Substitutions in a nanobody against a DUF5082 protein

The target is a DUF5082 domain-containing protein from Bacillaceae.

Target sequence: MSLPYYYELLREKKEQLRRLQHCQGELQGSQQEFNYYKRLVADPQLSAATWKGMRASEFDQIRNGPMMGSYEDIIGPQFSAALGALSTKIIQIEGEIQSIRQVIANLEAEERRERERAQAAK

Starting nanobody, numbered sequentially along the chain: QVQLVEYGGGSVQAGGYLRLSCVASGSISDIDSIGWYRQAPGKERELVASIFSSGSTYYADSVKGRFTISRDNAKNTVYLQMNSLKPEDTAVYYCAAESIFTLTPAYWGQGTQVTVSS

The two are predicted to dock like this:
Amino acid sequence: MSLPYYYELLREKKEQLRRLQHCQGELQGSQQEFNYYKRLVADPQLSAATWKGMRASEFDQIRNGPMMGSYEDIIGPQFSAALGALSTKIIQIEGEIQSIRQVIANLEAEERRERERAQAAK
Amino acid sequence: QVQLVEYGGGSVQAGGYLRLSCVASGSISDIDSIGWYRQAPGKERELVASIFSSGSTYYADSVKGRFTISRDNAKNTVYLQMNSLKPEDTAVYYCAAESIFTLTPAYWGQGTQVTVSS
């Protein structure tokens, strides 16, 4: 395989890495929003303006009910699993980039040596 | 836009150790990795080790098990711990940074000499 092939492969892997890093940032932001809304539901003082007309006892039933427990058990682990898988893929792509970089460096060194030998033969 | 300064070079005897530092400053938000390269007299510059923003590391086969690259994000500093040094490790060591937008290192330090005596 030639230098143009490995440079194109490197370009593709760097674009993949950039997209994964963007996705990671979006997912971390969504996790922060979820945690913020979860805290608002658990604290009536923070959400009082949002809960106009709702009595404190009704709000407490929502906050302390089994439905909130189910959300925490489902949504929290889903964020953690997705972030873990994303981190694993990012590390894999970074390793591939470094392997490609090493191949490119070796091929460039070979080309420089070939040019130097050709120049000296003149 | 990005400045890299190497510290920690010097002379040691074979079997010794050195620790190099690379301090990065400037517009570092687009840098996806920082690496150490070395160039011995009469030889090509070669990649020795690198570290990504994620913490992933890479080592050339010639230094695996002897060199360790690490990063301190609070200080914007990358370190190269070089153990069990050999005379063939003698070279000028360069810190280099790659942007995620480019295919080659965009920024280089001025280099620091490492000399290993037998």

All structures and binding changes described here are computed predictions, not measurements.

The first trial changes the binder's serine 99 to isoleucine and isoleucine 100 to arginine, giving a worse predicted binder than its parent, the starting design. In the parent's CDR3 loop, the Ser99 backbone hydrogen-bonds to target Lys14, and Ile100 rests against target Leu17 and Arg18. The variant cannot be placed reliably. Arginine may be repelled by these positive neighbours, but either substitution could be responsible.

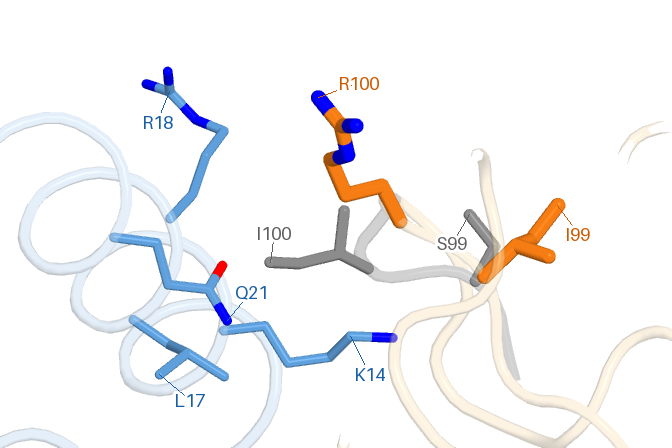
Serine 99 to isoleucine and isoleucine 100 to arginine, with old side chains gray, new ones orange, and target Lys14, Leu17 and Arg18 blue. Here and below, any dashes link polar atoms that lie close in one sampled model; a bond that most other predictions lack is treated as absent in the text.

Changing phenylalanine 52 to tryptophan and isoleucine 100 to phenylalanine leaves predicted binding about as it is. In CDR2, Trp52 keeps contact with target Glu94 and Gln98 and adds Leu17 and Ile97. Phe100 reaches target Gln21, to which binder Ser53 now hydrogen-bonds. The extra contacts bring no clear benefit, so the parent stays.

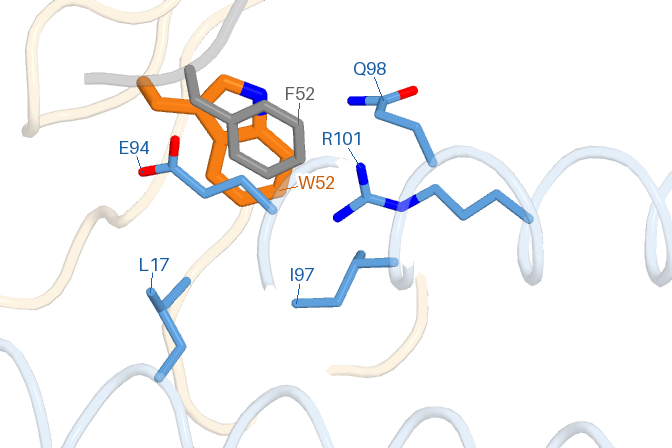
Phenylalanine 52 to tryptophan, with target Leu17, Glu94, Ile97 and Gln98.

Serine 54 to histidine with isoleucine 100 to tyrosine has essentially no effect on modelled binding. Position 54, in CDR2, trades a hydrogen bond to target Glu94 for one to Gln24 and touches target Ile90. Tyr100 adds a hydrogen bond to target Gln21. Neither substitution is kept.

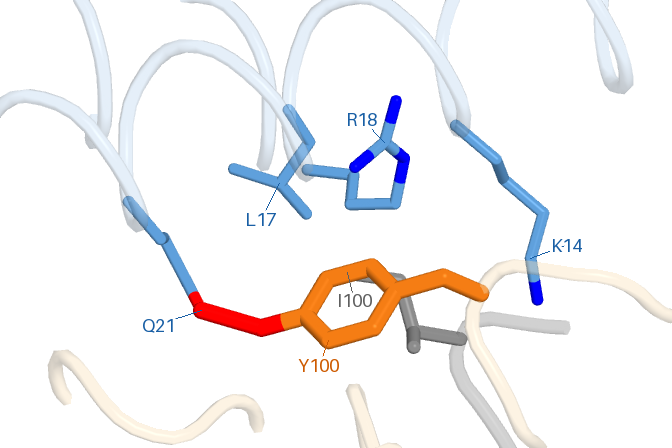
Isoleucine 100 to tyrosine, with target Leu17, Arg18 and Gln21.

For serine 56 to threonine, the predicted change in binding is negligible. This CDR2 residue retains its hydroxyl and its hydrogen bond to target Glu94, adding only some packing against that residue. The parent keeps serine.

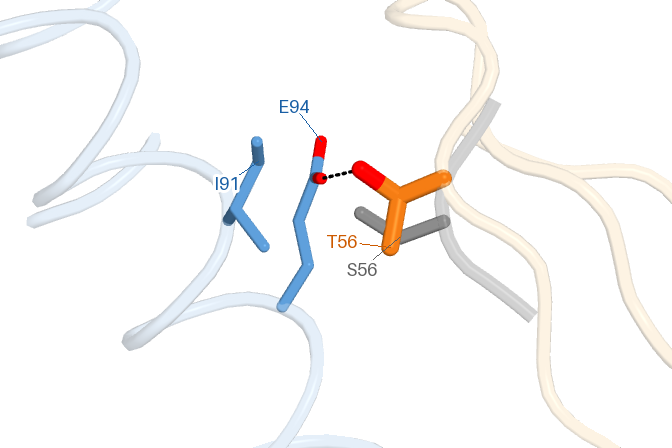
Serine 56 to threonine, with target Ile91 and Glu94.

If phenylalanine 52 is changed to leucine and serine 56 to lysine, the target is expected to find the binder a looser partner. Both original residues engage target Glu94, and no dependable arrangement emerges for their replacements. Lysine might seem to suit a glutamate, but its effect cannot be separated from the loss of the aromatic ring. Both are dropped.

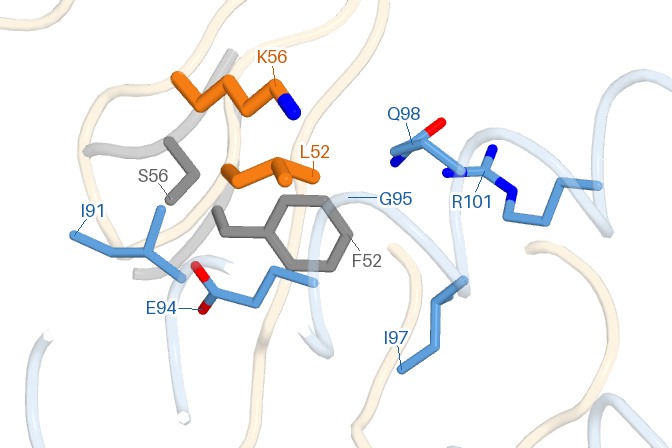
Phenylalanine 52 to leucine and serine 56 to lysine, with target Glu94 and Gln98.

The variant with tyrosine 58 to phenylalanine and glutamate 98 to aspartate is a better predicted binder, and becomes the parent. Without its hydroxyl, the CDR2 ring loses a hydrogen bond to target Gln102 and lies against Glu94 and Gly95 as well as Gln98, which binder Phe52 releases. In CDR3, the shorter Asp98 preserves the salt bridges to target Lys14 and Arg101. This trial alone cannot divide the credit.

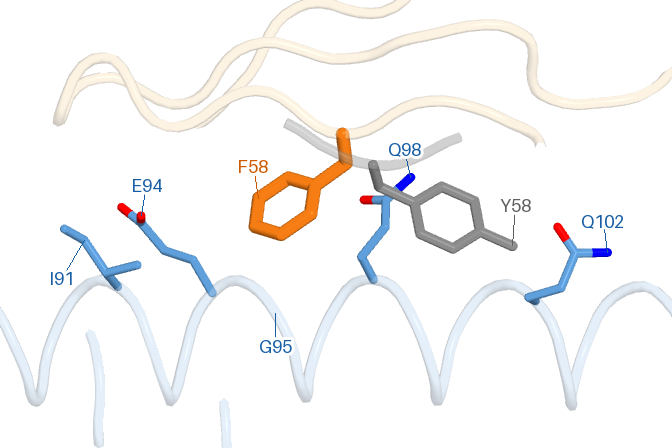
Tyrosine 58 to phenylalanine, with target Glu94, Gly95, Gln98 and Gln102.

Returning phenylalanine 58 to tyrosine while changing leucine 103 to isoleucine weakens predicted binding, so the parent stands. Its Leu103, in CDR3, nestles against target Tyr7, Leu10 and Arg11. Isoleucine branches nearer the backbone and may fit less well, but the variant's placement is uncertain and the restored hydroxyl could also matter.

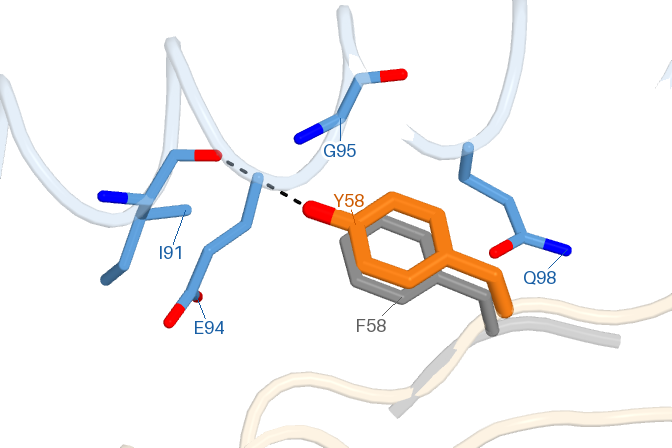
Phenylalanine 58 to tyrosine, with target Glu94, Gly95 and Gln98.

Serine 54 to phenylalanine with phenylalanine 101 to leucine greatly weakens modelled binding and is discarded. The pair removes a hydroxyl that bonds to target Glu94 and a CDR3 ring that leans on target Arg18. With no reliable structure for the variant, the contacts cannot explain so large a loss.

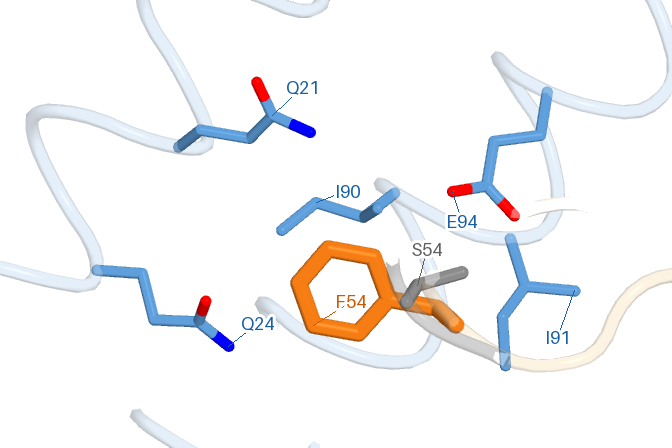
Serine 54 to phenylalanine, with target Gln24, Ile90 and Glu94.

For phenylalanine 58 to tyrosine with isoleucine 100 to leucine, computed binding is about unchanged, and the parent stays. Tyr58 keeps target Gln98 but loses Glu94 and Gly95. Leu100 retains packing against target Lys14, Leu17 and Arg18 and adds a backbone hydrogen bond to Arg18. A loss and a gain may be cancelling.

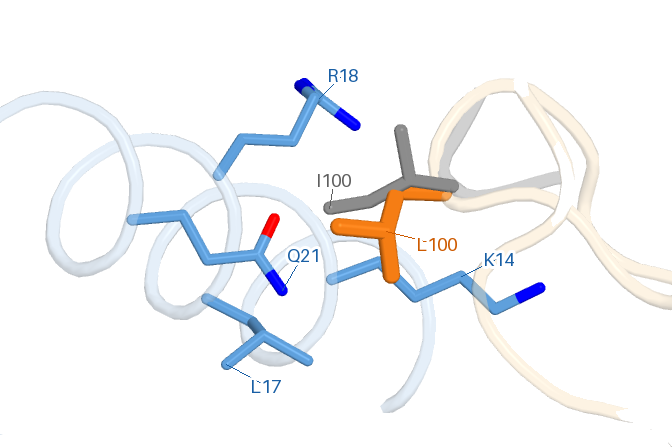
Isoleucine 100 to leucine, with target Lys14, Leu17 and Arg18.

If aspartate 32 is changed to alanine and isoleucine 100 to tryptophan, the binder is predicted to be a looser partner. The parent's Asp32, in CDR1, only grazes target Leu17 and Gln21. Tryptophan may be too bulky beside target Leu17 and Arg18, though a paired change without a trustworthy structure leaves this open. Neither is carried forward.

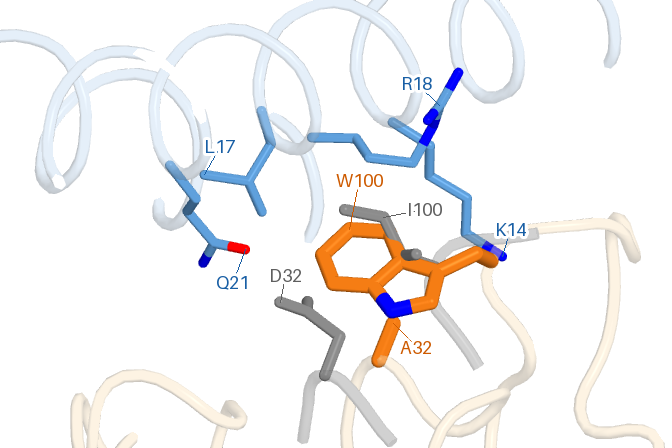
Aspartate 32 to alanine and isoleucine 100 to tryptophan, with target Leu17, Arg18 and Gln21.

The leucine 103 to asparagine variant is a worse predicted binder and is set aside. Asn103 still touches target Tyr7 and Leu10 but loses Arg11, while binder Phe101 comes off target Arg18. Asparagine is close to leucine in shape but polar, which suggests that this patch prefers a hydrocarbon side chain.

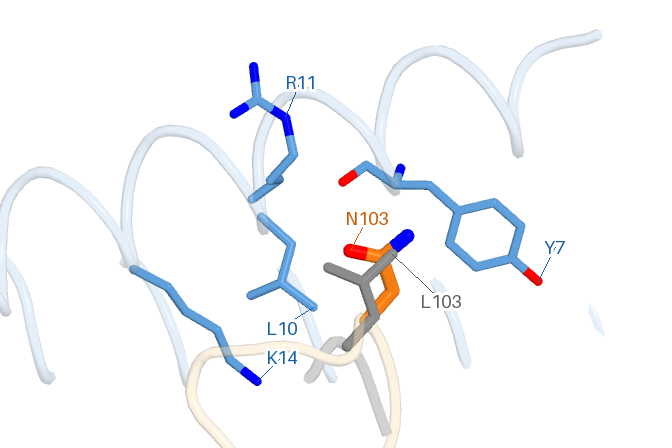
Leucine 103 to asparagine, with target Tyr7, Leu10 and Arg11.

Changing isoleucine 100 to leucine on its own strengthens predicted binding and gives a new parent. Leu100 again keeps its packing partners and gains the backbone hydrogen bond to target Arg18, perhaps because moving the branch outward lets the loop settle. The earlier neutral pair differs from this variant only by Tyr58, so the comparison also favors phenylalanine there.

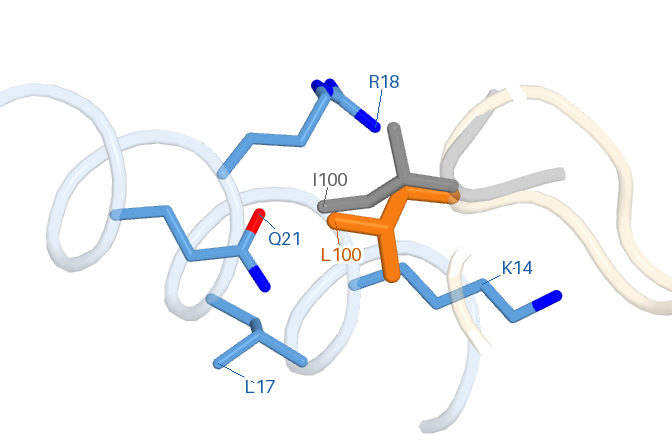
Isoleucine 100 to leucine, with target Lys14, Leu17, Arg18 and Gln21.

Serine 33 to phenylalanine weakens modelled binding and is not kept. This CDR1 serine hydrogen-bonds to target Arg101, whereas the ring presses against target Lys14 and Arg101. Binder Asp98 loses its salt bridge to Arg101, and the links from binder Asp32 and Glu44 to target Gln21 and Arg113, respectively, also go. The added bulk probably disturbs a polar network.

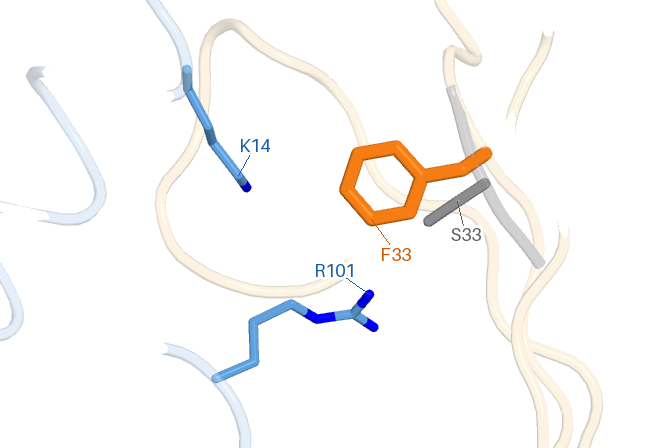
Serine 33 to phenylalanine, with target Lys14 and Arg101.

For aspartate 32 to isoleucine, the predicted change is an increase in binding, and this variant becomes the parent. Asp32 by now hydrogen-bonds to target Gln21, but sits near the likewise negative target Glu94. Ile32 instead packs against target Lys14, Leu17 and Ile97, and binder Ser54 gains a backbone hydrogen bond to Glu94. Relief of repulsion and hydrophobic packing plausibly outweigh the losses, which include binder Leu100's bond to target Arg18.

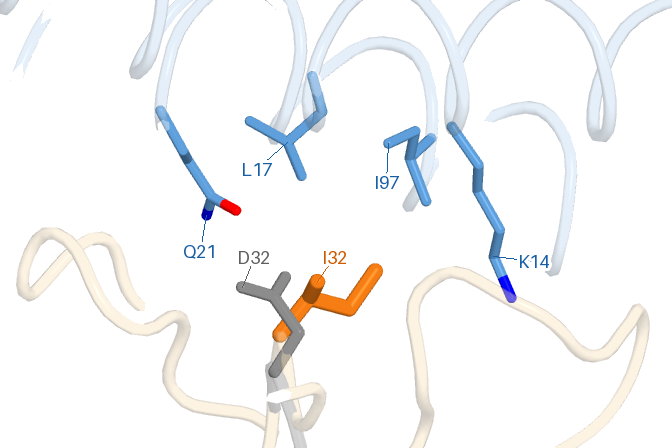
Aspartate 32 to isoleucine, with target Lys14, Leu17, Gln21 and Ile97.

If aspartate 98 is returned to glutamate, the target is expected to hold the binder more loosely. Either acid bridges to target Lys14 and Arg101, but with the longer one, binder Ser54 loses its backbone bond to target Glu94. Aspartate stays, its shorter reach perhaps seating the binder better.

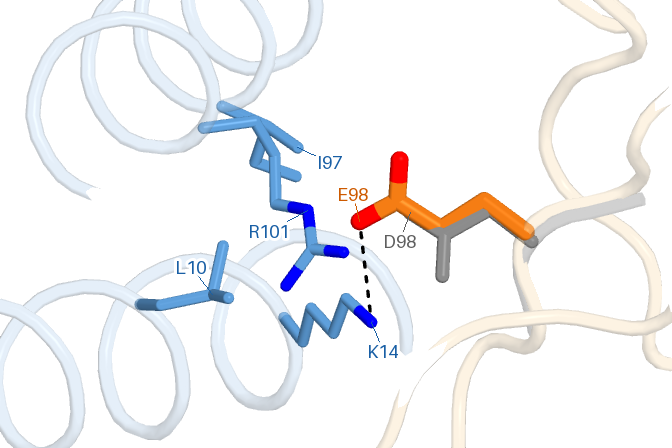
Aspartate 98 to glutamate, with target Lys14 and Arg101.

The variant with serine 56 to leucine and phenylalanine 101 to asparagine is a better predicted binder, and takes over as parent. Leu56 exchanges a hydrogen bond to target Glu94 for packing against Ile91 and Glu94. Asn101 does the reverse, hydrogen-bonding to target Arg18 where the ring only rested on it. Binder Ser53 gains a bond to target Glu94, and binder Leu100 regains its bond to Arg18. Neither substitution is tested alone, so the gain belongs to the pair.

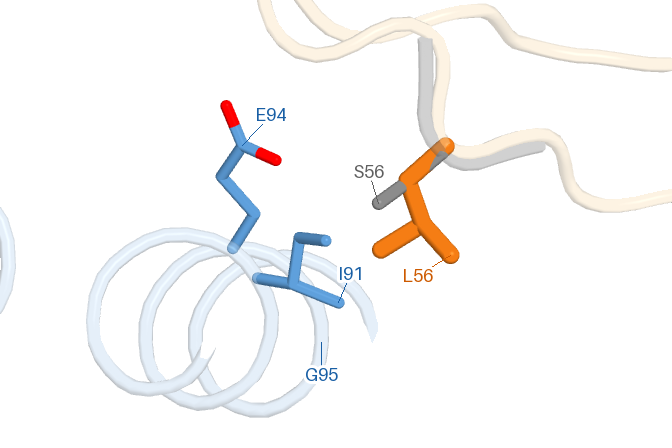
Serine 56 to leucine, with target Ile91 and Glu94.

Changing leucine 100 to glutamine and proline 105 to aspartate leaves predicted binding about as it is, and the parent stays. Gln100 gives up target Leu17 but hydrogen-bonds to the backbone of target Lys14. Pro105, in CDR3, lies against target Arg101, whereas Asp105 finds no lasting partner despite its complementary charge. New packing of binder Thr104 against target Tyr7 and Ile104 may offset the losses.

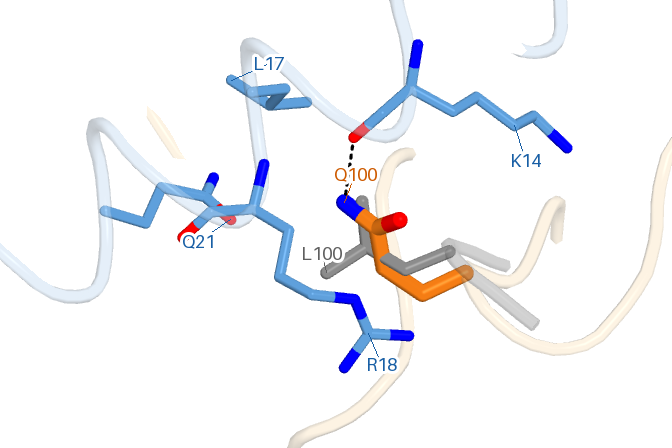
Leucine 100 to glutamine, with target Lys14, Leu17 and Arg18.

The best design carries Ile32, Leu56, Phe58, Asp98, Leu100 and Asn101, and is predicted to bind far better than the start, with a confidently modelled interface.

Final sequence: QVQLVEYGGGSVQAGGYLRLSCVASGSISDIISIGWYRQAPGKERELVASIFSSGLTFYADSVKGRFTISRDNAKNTVYLQMNSLKPEDTAVYYCAADSLNTLTPAYWGQGTQVTVSS

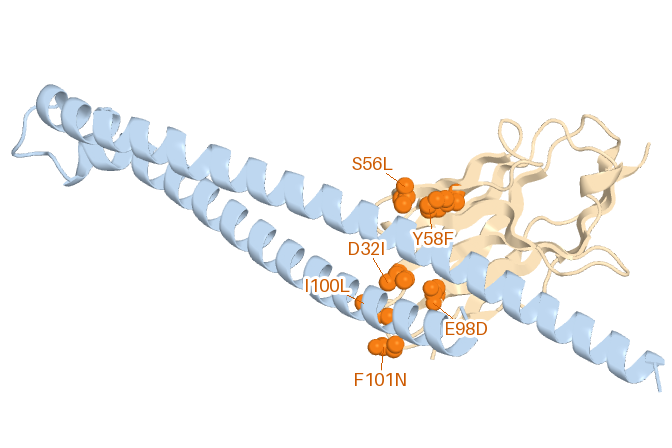
The final complex, with the target pale blue, the binder pale orange and side chains that differ from the start as orange spheres.

Against this helical surface, the predictions favor a short acid at binder position 98 to bridge target Lys14 and Arg101, supported by a small polar residue at 33 and by CDR3 backbone bonds to Lys14. They favor aliphatic side chains nearby: isoleucine at 32 against target Leu17 and Ile97, leucine at 103 against target Tyr7, Leu10 and Arg11, and leucine at the more tolerant position 100 against target Leu17 and Arg18.

In CDR2, the favored design has an aromatic ring at 52 and phenylalanine at 58 lying along the target helix, with serines 50, 53 and 54 hydrogen-bonding to target Gln98 or Glu94. Leucine at 56 and asparagine at 101 are favored together. The predictions argue against aspartate at 32, a bulky ring at 33, the longer acid at 98 and a polar amide at 103, and strongly against combining phenylalanine at 54 with leucine at 101.